Minibinder design against a Paenibacillus DUF1934 protein

The target was a DUF1934 domain-containing protein from Paenibacillus.

Target sequence: MPDMKIAGIRLLSRQDGEEVLQEMPGEVMAMGQALYVKYKEPANEQGQETRTTLKITTDTVKMIRHGAVESEQSFQQERKHPGFYRAAYTSFNLSTHTHTLVMDMQGMYGQIRWTYDLYVYDECVGHFDISVDIQEETQS

Starting binder: GISGEERIMSIFQAVADVLKIKLNESETREVKEVLETFYEEYADDSDETIIKKFARFFREFRRR

Structure prediction before any mutation:
Amino acid sequence: MPDMKIAGIRLLSRQDGEEVLQEMPGEVMAMGQALYVKYKEPANEQGQETRTTLKITTDTVKMIRHGAVESEQSFQQERKHPGFYRAAYTSFNLSTHTHTLVMDMQGMYGQIRWTYDLYVYDECVGHFDISVDIQEETQS
Amino acid sequence: GISGEERIMSIFQAVADVLKIKLNESETREVKEVLETFYEEYADDSDETIIKKFARFFREFRRR
């Protein structure tokens, strides 16, 4: 049986000196040579739900969104990866050019941080610094 | 189908989501009013063109 644990997920996104912080409970599971982190995003204005899975290997992070938003983005140091974004009435191609990817993990918990440029239809639209903290939840 | 106004608003929301931009209620209302005012400006633009215009808009918005 794969090990599955409940964890606190803290996602910090920094762009141009602005920060967006999201904190939510999630699940962490080791399977094969990958770590899977799953959590729910806050519902959109229509009350529709999206769930995110992060697939983490020794040198990659893949972010998969499923629900109101269907999306995939991959991050690998010094690599450009294609991706996509699809919502009800809008879809477009994405790509990411990751510059740095640093993992400081102890088992299923720790911090992963990466920086990347985001491209929409081959136009660079932003530079991001992302930090994901995965913290073991202690039951009282 | 959806209206042209709904199409433009859907693209706007998607670009904000992709850029990880969160607007408070006041900012959301202000931007919505601007887009409703200039909806016809985008009526004949492709989705790709509109997406690029909104991405540039959000970069200027964030620098405030």

The structures and outcomes described here were all computed, and none was measured.

The first variant introduced p.Asp17Trp, p.Glu48Met and p.Ile51Tyr into the starting binder. In helix 1, Asp17 had formed a salt bridge with target Arg65 and a hydrogen bond with target Tyr85. In helix 3, Glu48 had touched target Tyr121, and Ile51 target Phe92 and Val120. The variant scored far below the start. It could not be placed reliably, so lost polar pairing and crowding were only possible causes.

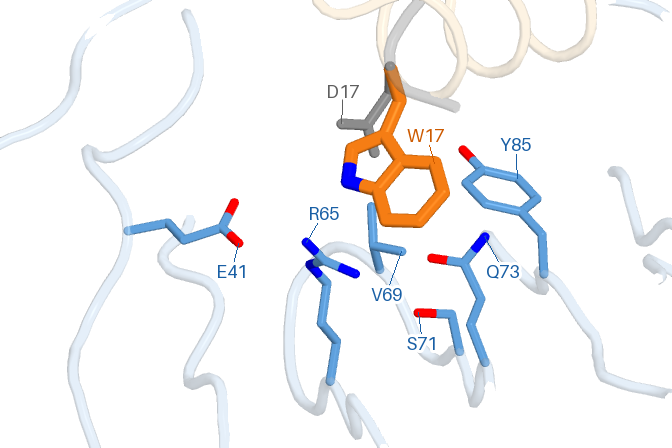
Binder p.Asp17Trp near target Arg65 and Tyr85, with the old side chain gray, the new one orange and target residues blue. Throughout, dashed lines are the polar contacts of just the one model drawn; the text goes by what most predictions agree on, which may be fewer bonds.

Next came p.Ala14Lys, p.Lys20Gln and p.Ile51Tyr. Binder Ala14, in helix 1, had sat against target Tyr85, Thr90 and Phe92, loop residue Lys20 against target Phe128 and Ile130, and Ile51 against target Phe92 and Val120. The set was predicted to be highly damaging. No dependable binding mode emerged, perhaps because lysine or tyrosine was too bulky beside target Phe92.

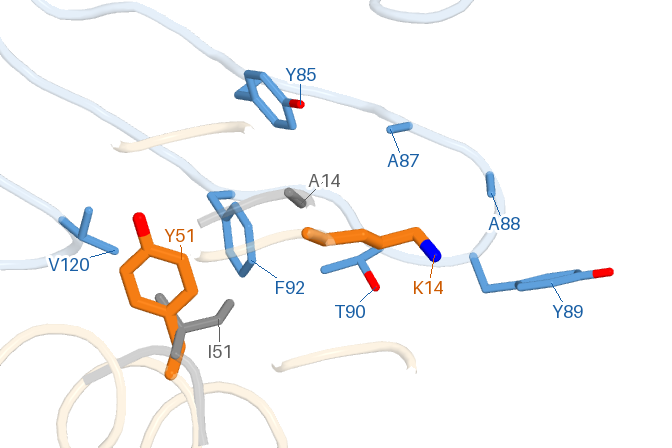
Binder p.Ala14Lys and p.Ile51Tyr with target Tyr85, Thr90, Phe92 and Val120.

In helix 3, p.Glu48Asp, p.Arg56Glu and p.Arg62Val replaced residues that had, respectively, touched target Tyr121, paired with target Glu123 and grazed target Glu18. This variant scored below the start. Binder Asp48 kept its contact, but Glu56 had no stable partner, plausibly because the target's glutamate repelled it.

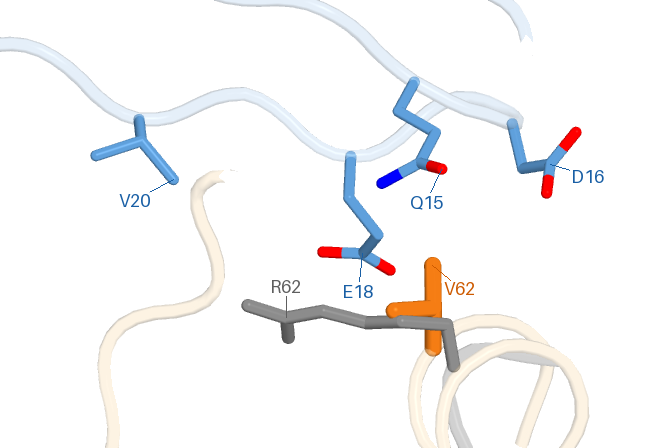
Binder p.Arg62Val beside target Gln15, Asp16 and Glu18.

The mutations p.Glu48Asn, p.Ile51Met and p.Lys52Gly altered the stretch that had rested on target Tyr121, Phe92, Val120 and Glu123. Together they were predicted to be deleterious. Binder Asn48 gained a hydrogen bond to target Tyr121, but Met51 lost target Val120 and Gly52 lost target Glu123. Glycine may also have loosened the helix.

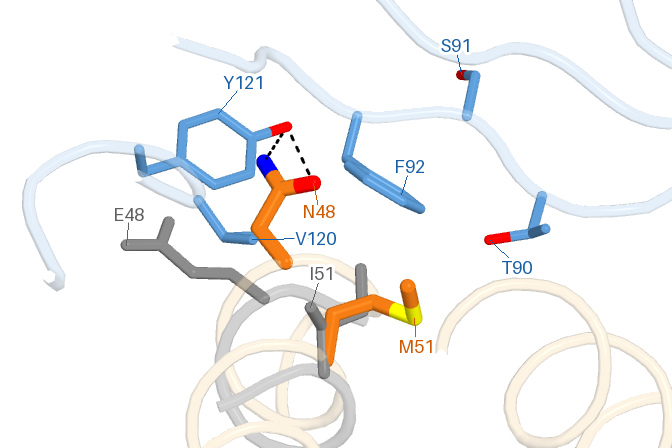
Binder p.Ile51Met and p.Glu48Asn with target Phe92, Val120 and Tyr121.

Another variant combined p.Val18Ala, p.Leu19Met and p.Arg59Tyr. In helix 1, Val18 had contacted target Tyr85, Phe92 and Leu118, and Leu19 target Val125 and, through a backbone hydrogen bond, Gln15. Binder Arg59 had paired with target Glu123. The variant scored above the start and became the running best, carrying all three mutations forward. Ala18 now met target Tyr85, Phe92 and Leu94, while Met19 and Tyr59 both lay on target Val125. Binder Val15 also reached target Phe92, and binder Ile51 and Lys52 reached target Tyr121. The smaller alanine may have let the helices settle closer, though no mutation was tested alone.

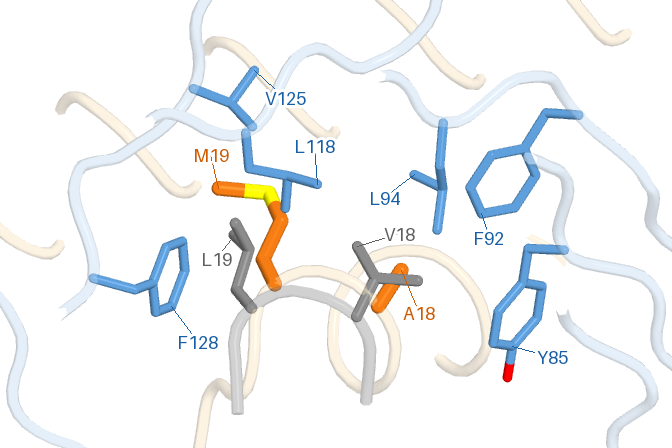
Binder p.Val18Ala and p.Leu19Met among target Tyr85, Phe92, Leu94 and Val125.

On that background, p.Val15Ala, p.Asp17Glu and p.Ile51Phe changed two neighbours of target Phe92 and the aspartate that had held target Arg65 and Tyr85. The result scored far below the running best. Binder Phe51 reached target Leu94 and Val120, but Ala15 and Ala18 lost target Phe92, and Glu17 made neither the salt bridge nor the hydrogen bond. Keeping the negative charge was apparently not enough to preserve that geometry.

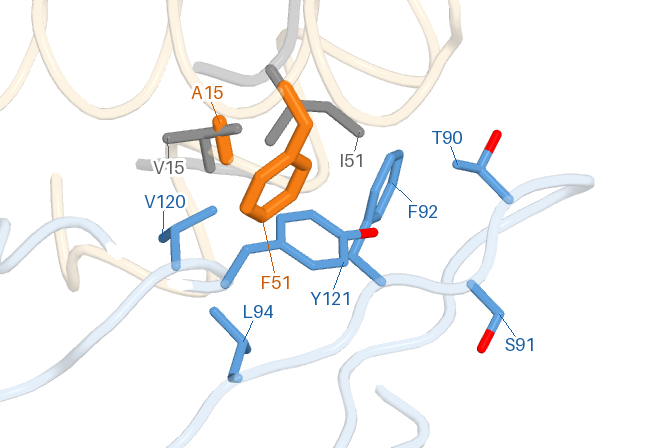
Binder p.Ile51Phe and p.Val15Ala near target Phe92, Leu94 and Val120.

With p.Ala14Leu, p.Ile51Trp and p.Ala55Ile, three side chains grew. Binder Ala14 and Ile51 had flanked target Phe92, and Ala55, in helix 3, had faced target Val120 and Val125. The combination was predicted to be strongly deleterious. The complex had no trustworthy arrangement, which suggested that these sites lacked room even for hydrophobic additions.

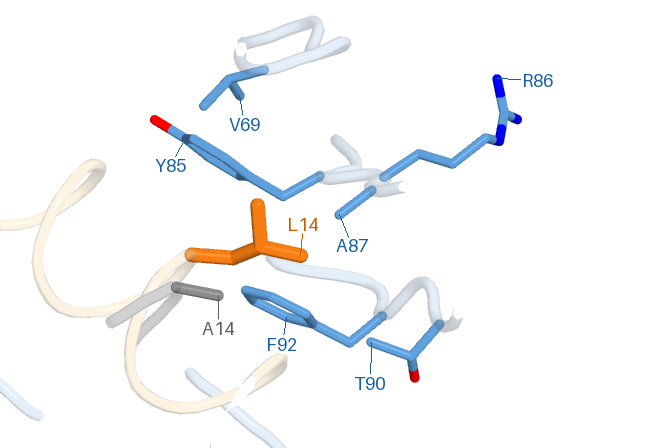
Binder p.Ala14Leu with target Tyr85, Thr90 and Phe92.

The next set was p.Lys22Ile, p.Ile51Val and p.Arg56Met. Binder loop residue Lys22 had brushed target Val20, Ile51 had touched target Phe92 and Tyr121, and Arg56 had paired with target Glu123. The mutations were predicted to be neutral and were not kept. Ile22 settled on target Val20, Val51 retained both aromatic partners, and Met56 still touched target Glu123. The salt bridge seemed dispensable, unless the new loop contact offset its loss.

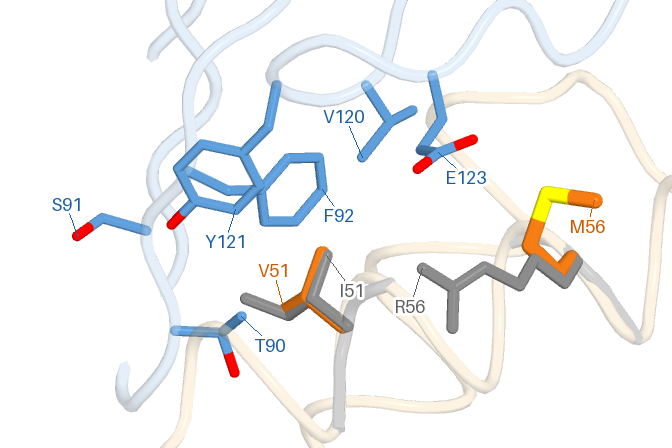
Binder p.Ile51Val and p.Arg56Met beside target Phe92, Tyr121 and Glu123.

Then p.Ile2Val, p.Arg56Gln and p.Tyr59Asn replaced the respective partners of target Tyr89, Glu123 and Val125. This variant scored below the running best. Binder Val2 held its contact, whereas Gln56 and Asn59 only skimmed the surface. A small polar side chain probably covered target Val125 less well than the tyrosine ring had.

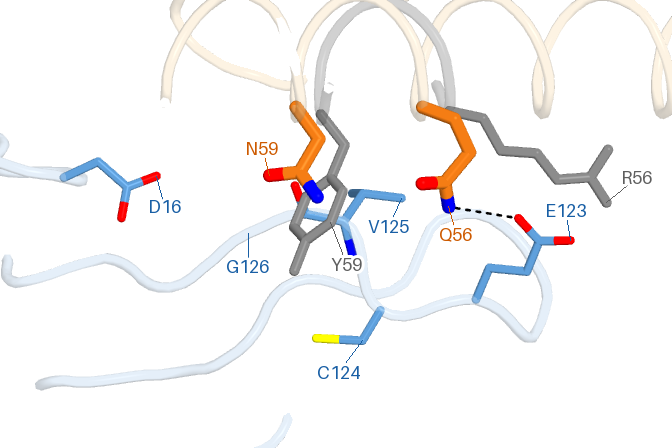
Binder p.Tyr59Asn and p.Arg56Gln near target Glu123, Val125 and Gly126.

A further variant carried p.Ser10Ala, p.Ala14Gly and p.Arg62Leu. Binder Ser10 had touched target Tyr89, and Ala14 target Tyr85, Thr90 and Phe92. In the running best, Arg62 had hydrogen-bonded to target Gln15 and paired with target Glu18. The set was predicted to be severely damaging. Ala10 stayed in contact, but Gly14 scarcely reached its neighbours and Leu62 disengaged, as might be expected of a hydrophobic residue beside an acidic patch.

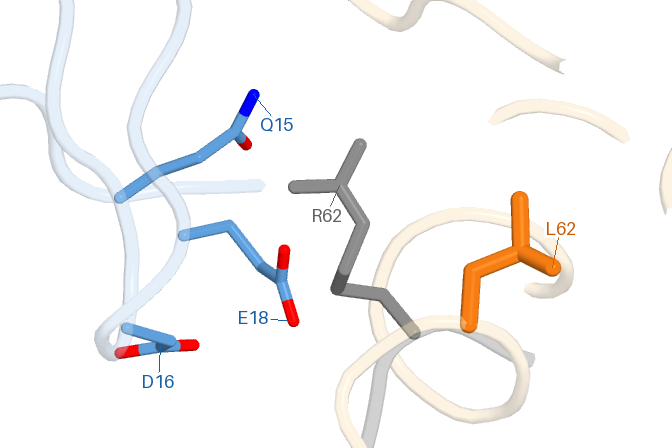
Binder p.Arg62Leu with target Gln15, Asp16 and Glu18.

The mutations p.Asp17Arg, p.Ala18Thr and p.Arg62Gly replaced the salt-bridge partners of target Arg65 and Glu18, along with the alanine against target Tyr85, Phe92 and Leu94. The variant scored far below the running best. Its placement was uncertain, although an arginine facing target Arg65 offered a plausible source of repulsion.

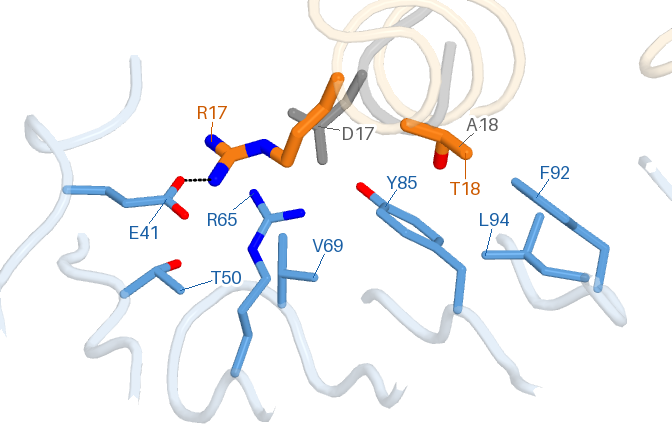
Binder p.Asp17Arg and p.Ala18Thr near target Arg65, Tyr85 and Phe92.

In p.Ala14Pro, p.Ala55Val and p.Arg62Tyr, the outgoing residues had faced the target patches around Tyr85, Val120 and Glu18, respectively. These mutations were predicted to be highly deleterious. No reliable complex was available to explain why, but proline could well have disrupted helix 1.

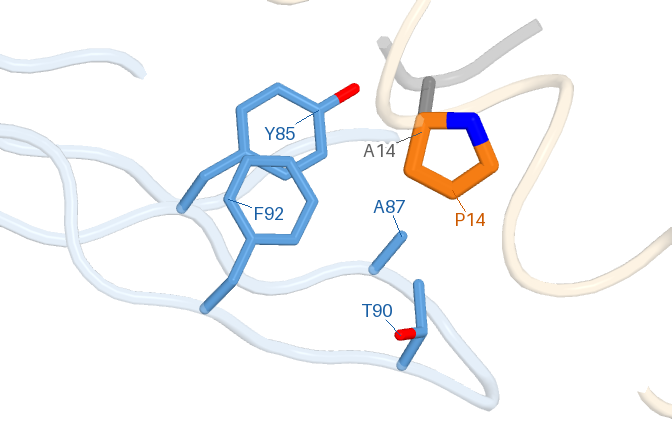
Binder p.Ala14Pro beside target Tyr85, Thr90 and Phe92.

Next, p.Val15Met, p.Met19Leu and p.Glu48Ser changed residues that had lain on target Phe92, Val125 and Tyr121. The result scored far below the running best. All three contacts survived, Met15 added target Val120, and Leu19 regained the backbone hydrogen bond to target Gln15. However, binder Ala18, Ala55 and Tyr59 lost target Leu94, Val120 and Val125, respectively. The longer Met15 may have propped the surfaces apart.

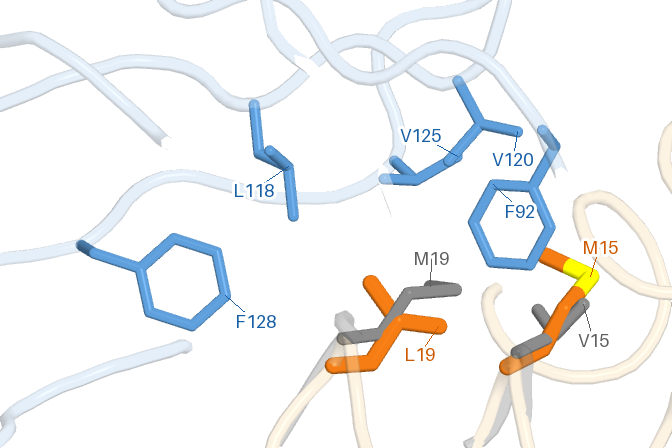
Binder p.Met19Leu and p.Val15Met among target Phe92, Val120 and Val125.

The combination of p.Asp17Leu, p.Glu48Arg and p.Arg56Gly replaced the charged partners of target Arg65 and Glu123 and a neighbour of target Tyr121. It was predicted to be very damaging. Binder Arg48 kept its contact, but Leu17 only grazed target Tyr85, Gly56 had no lasting contact, and Ala14 lost target Thr90. Removing the aspartate's polar bonds probably contributed.

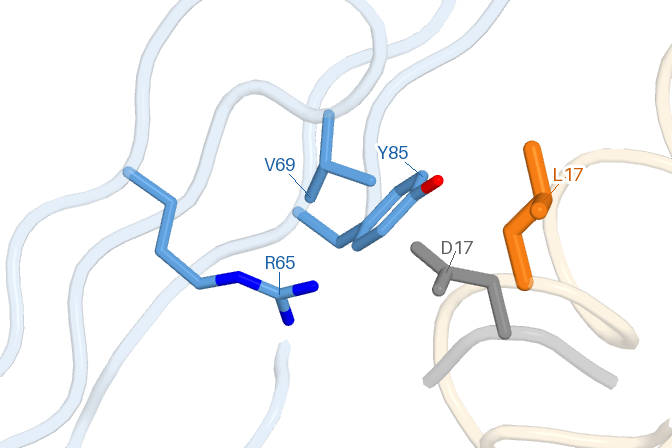
Binder p.Asp17Leu with target Arg65, Val69 and Tyr85.

Another variant joined p.Ala18Met, p.Lys20Arg and p.Glu48Asp. Binder Ala18 had nestled against target Tyr85, Phe92 and Leu94, Lys20 against target Phe128, and Glu48 against target Tyr121. It scored below the running best. Met18 extended to target Leu118 and Val120, and Asp48 hydrogen-bonded to target Tyr121, but Arg20 made only glancing contacts. Binder Ala14 and Val15 lost target Phe92, and Met19 lost target Val125, so the larger residue 18 seemed to gain contacts at its neighbours' expense.

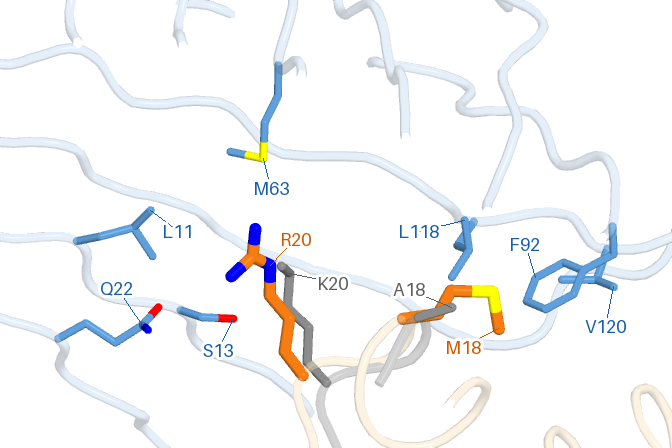
Binder p.Ala18Met and p.Lys20Arg near target Met63, Phe92, Leu118 and Val120.

With p.Ala14Gly, p.Lys20Gly and p.Val31Ala, three side chains shrank. Binder Ala14 had met target Tyr85, Thr90 and Phe92, and Lys20 target Phe128, while Val31 in helix 2 had no consistent partner. The set was predicted to be deleterious. Gly14 made only faint contact, and Gly20 and Ala31 no stable contact. Lost packing and a more flexible backbone were both possible reasons.

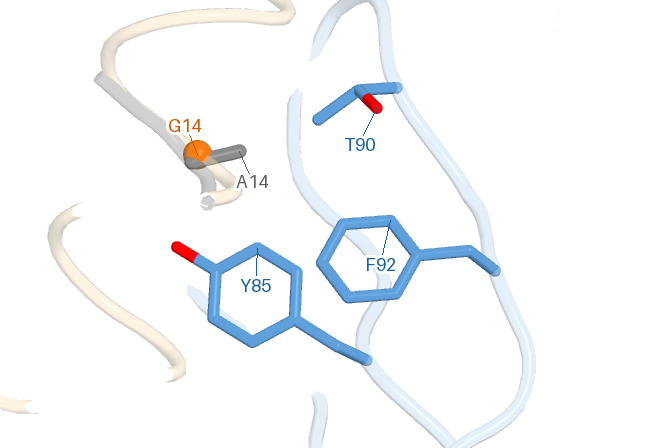
Binder p.Ala14Gly beside target Tyr85, Thr90 and Phe92.

The mutations p.Ile11Gln, p.Ala14Glu and p.Arg56Gly replaced two helix 1 residues touching target Thr90 and the arginine paired with target Glu123. This variant scored below the running best. Binder Gln11 and Glu14 hydrogen-bonded to the target backbone around Tyr89, yet Gly56 disengaged, and binder Ala18, Ile51 and Arg62 lost packing against target Leu94, Tyr121 and Gln15. The new bonds may have drawn the binder out of position.

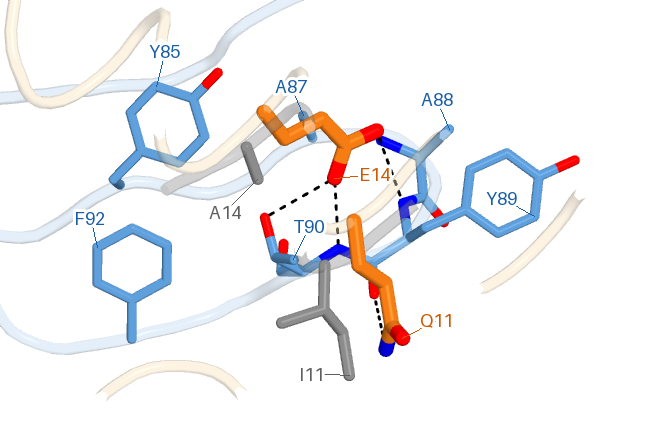
Binder p.Ala14Glu and p.Ile11Gln with target Tyr85, Ala88, Tyr89 and Thr90.

Then came p.Ile11Gln, p.Ala14Ile and p.Ala55Lys, at the same two neighbours of target Thr90 and the alanine facing target Val120 and Val125. They were predicted to be strongly damaging. No convincing placement was found. Crowding at binder position 14 and a charge against the target's valines could each have contributed.

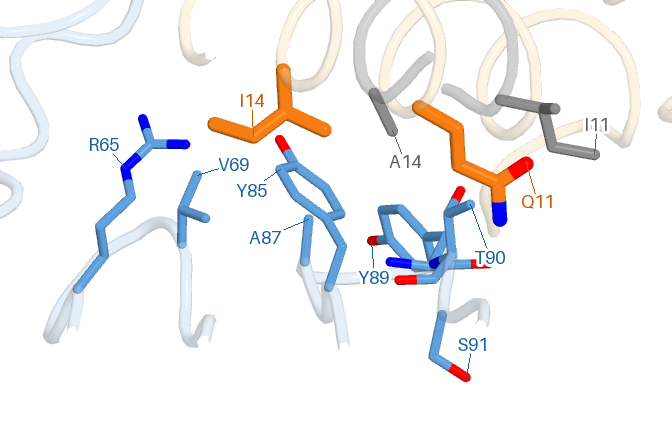
Binder p.Ala14Ile and p.Ile11Gln, laid onto the earlier design's pose, near target Tyr85, Tyr89 and Thr90.

Along helix 3, p.Glu48Lys, p.Arg56Val and p.Arg62Lys replaced residues that had engaged target Tyr121, target Glu123 and the target patch of Gln15, Asp16 and Glu18. The set was predicted to be beneficial and became the running best. Binder Lys48 stayed on target Tyr121, Val56 touched target Glu123 without a salt bridge, and Lys62 kept only its bridge to target Glu18. Elsewhere, binder Lys52 gained target Glu123, Ala14 lost target Phe92, and Lys20 approached the like-charged target Arg65. These contacts did not clearly explain the gain, though a positive residue 48 may have suited the acidic target Asp122 and Glu123.

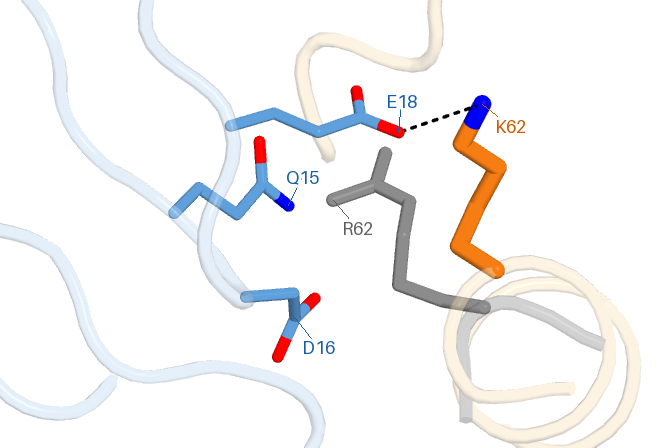
Binder p.Arg62Lys beside target Gln15, Asp16 and Glu18.

That variant was the overall best and scored far above the start. It carried p.Val18Ala, p.Leu19Met, p.Glu48Lys, p.Arg56Val, p.Arg59Tyr and p.Arg62Lys, and its interface was predicted with confidence.

Final binder: GISGEERIMSIFQAVADAMKIKLNESETREVKEVLETFYEEYADDSDKTIIKKFAVFFYEFKRR

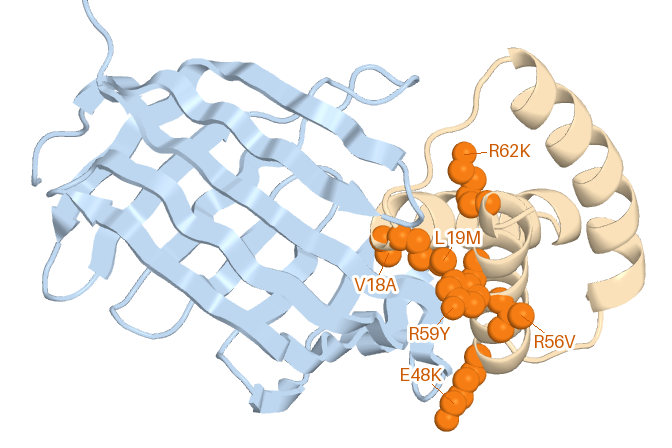
The final complex, with the target pale blue, the binder pale orange and side chains that differ from the start as orange spheres.

The predictions favored a close fit of binder helices 1 and 3 over target Tyr85, Phe92, Leu94, Val120 and Val125, although every positional preference was inferred from grouped mutations. They favored alanine at binder positions 14, 18 and 55, valine at 15 and isoleucine or valine at 51, with Met19 and Tyr59 covering target Val125. Around that core, they preferred binder Asp17 against target Arg65 and Tyr85, Lys20 on target Phe128, Lys52 near target Asp122 and Glu123, and a positive residue at 62 for target Glu18. Binder position 48 accepted lysine, and 56 accepted a hydrophobic side chain.

The predictions argued against replacing binder Ala14 or Asp17, enlarging residues 15, 18 or 55, placing an aromatic ring at 51, or introducing glycine or proline into the contacting helices. Variants that gained local contacts while losing packing elsewhere in the core usually scored below the running best.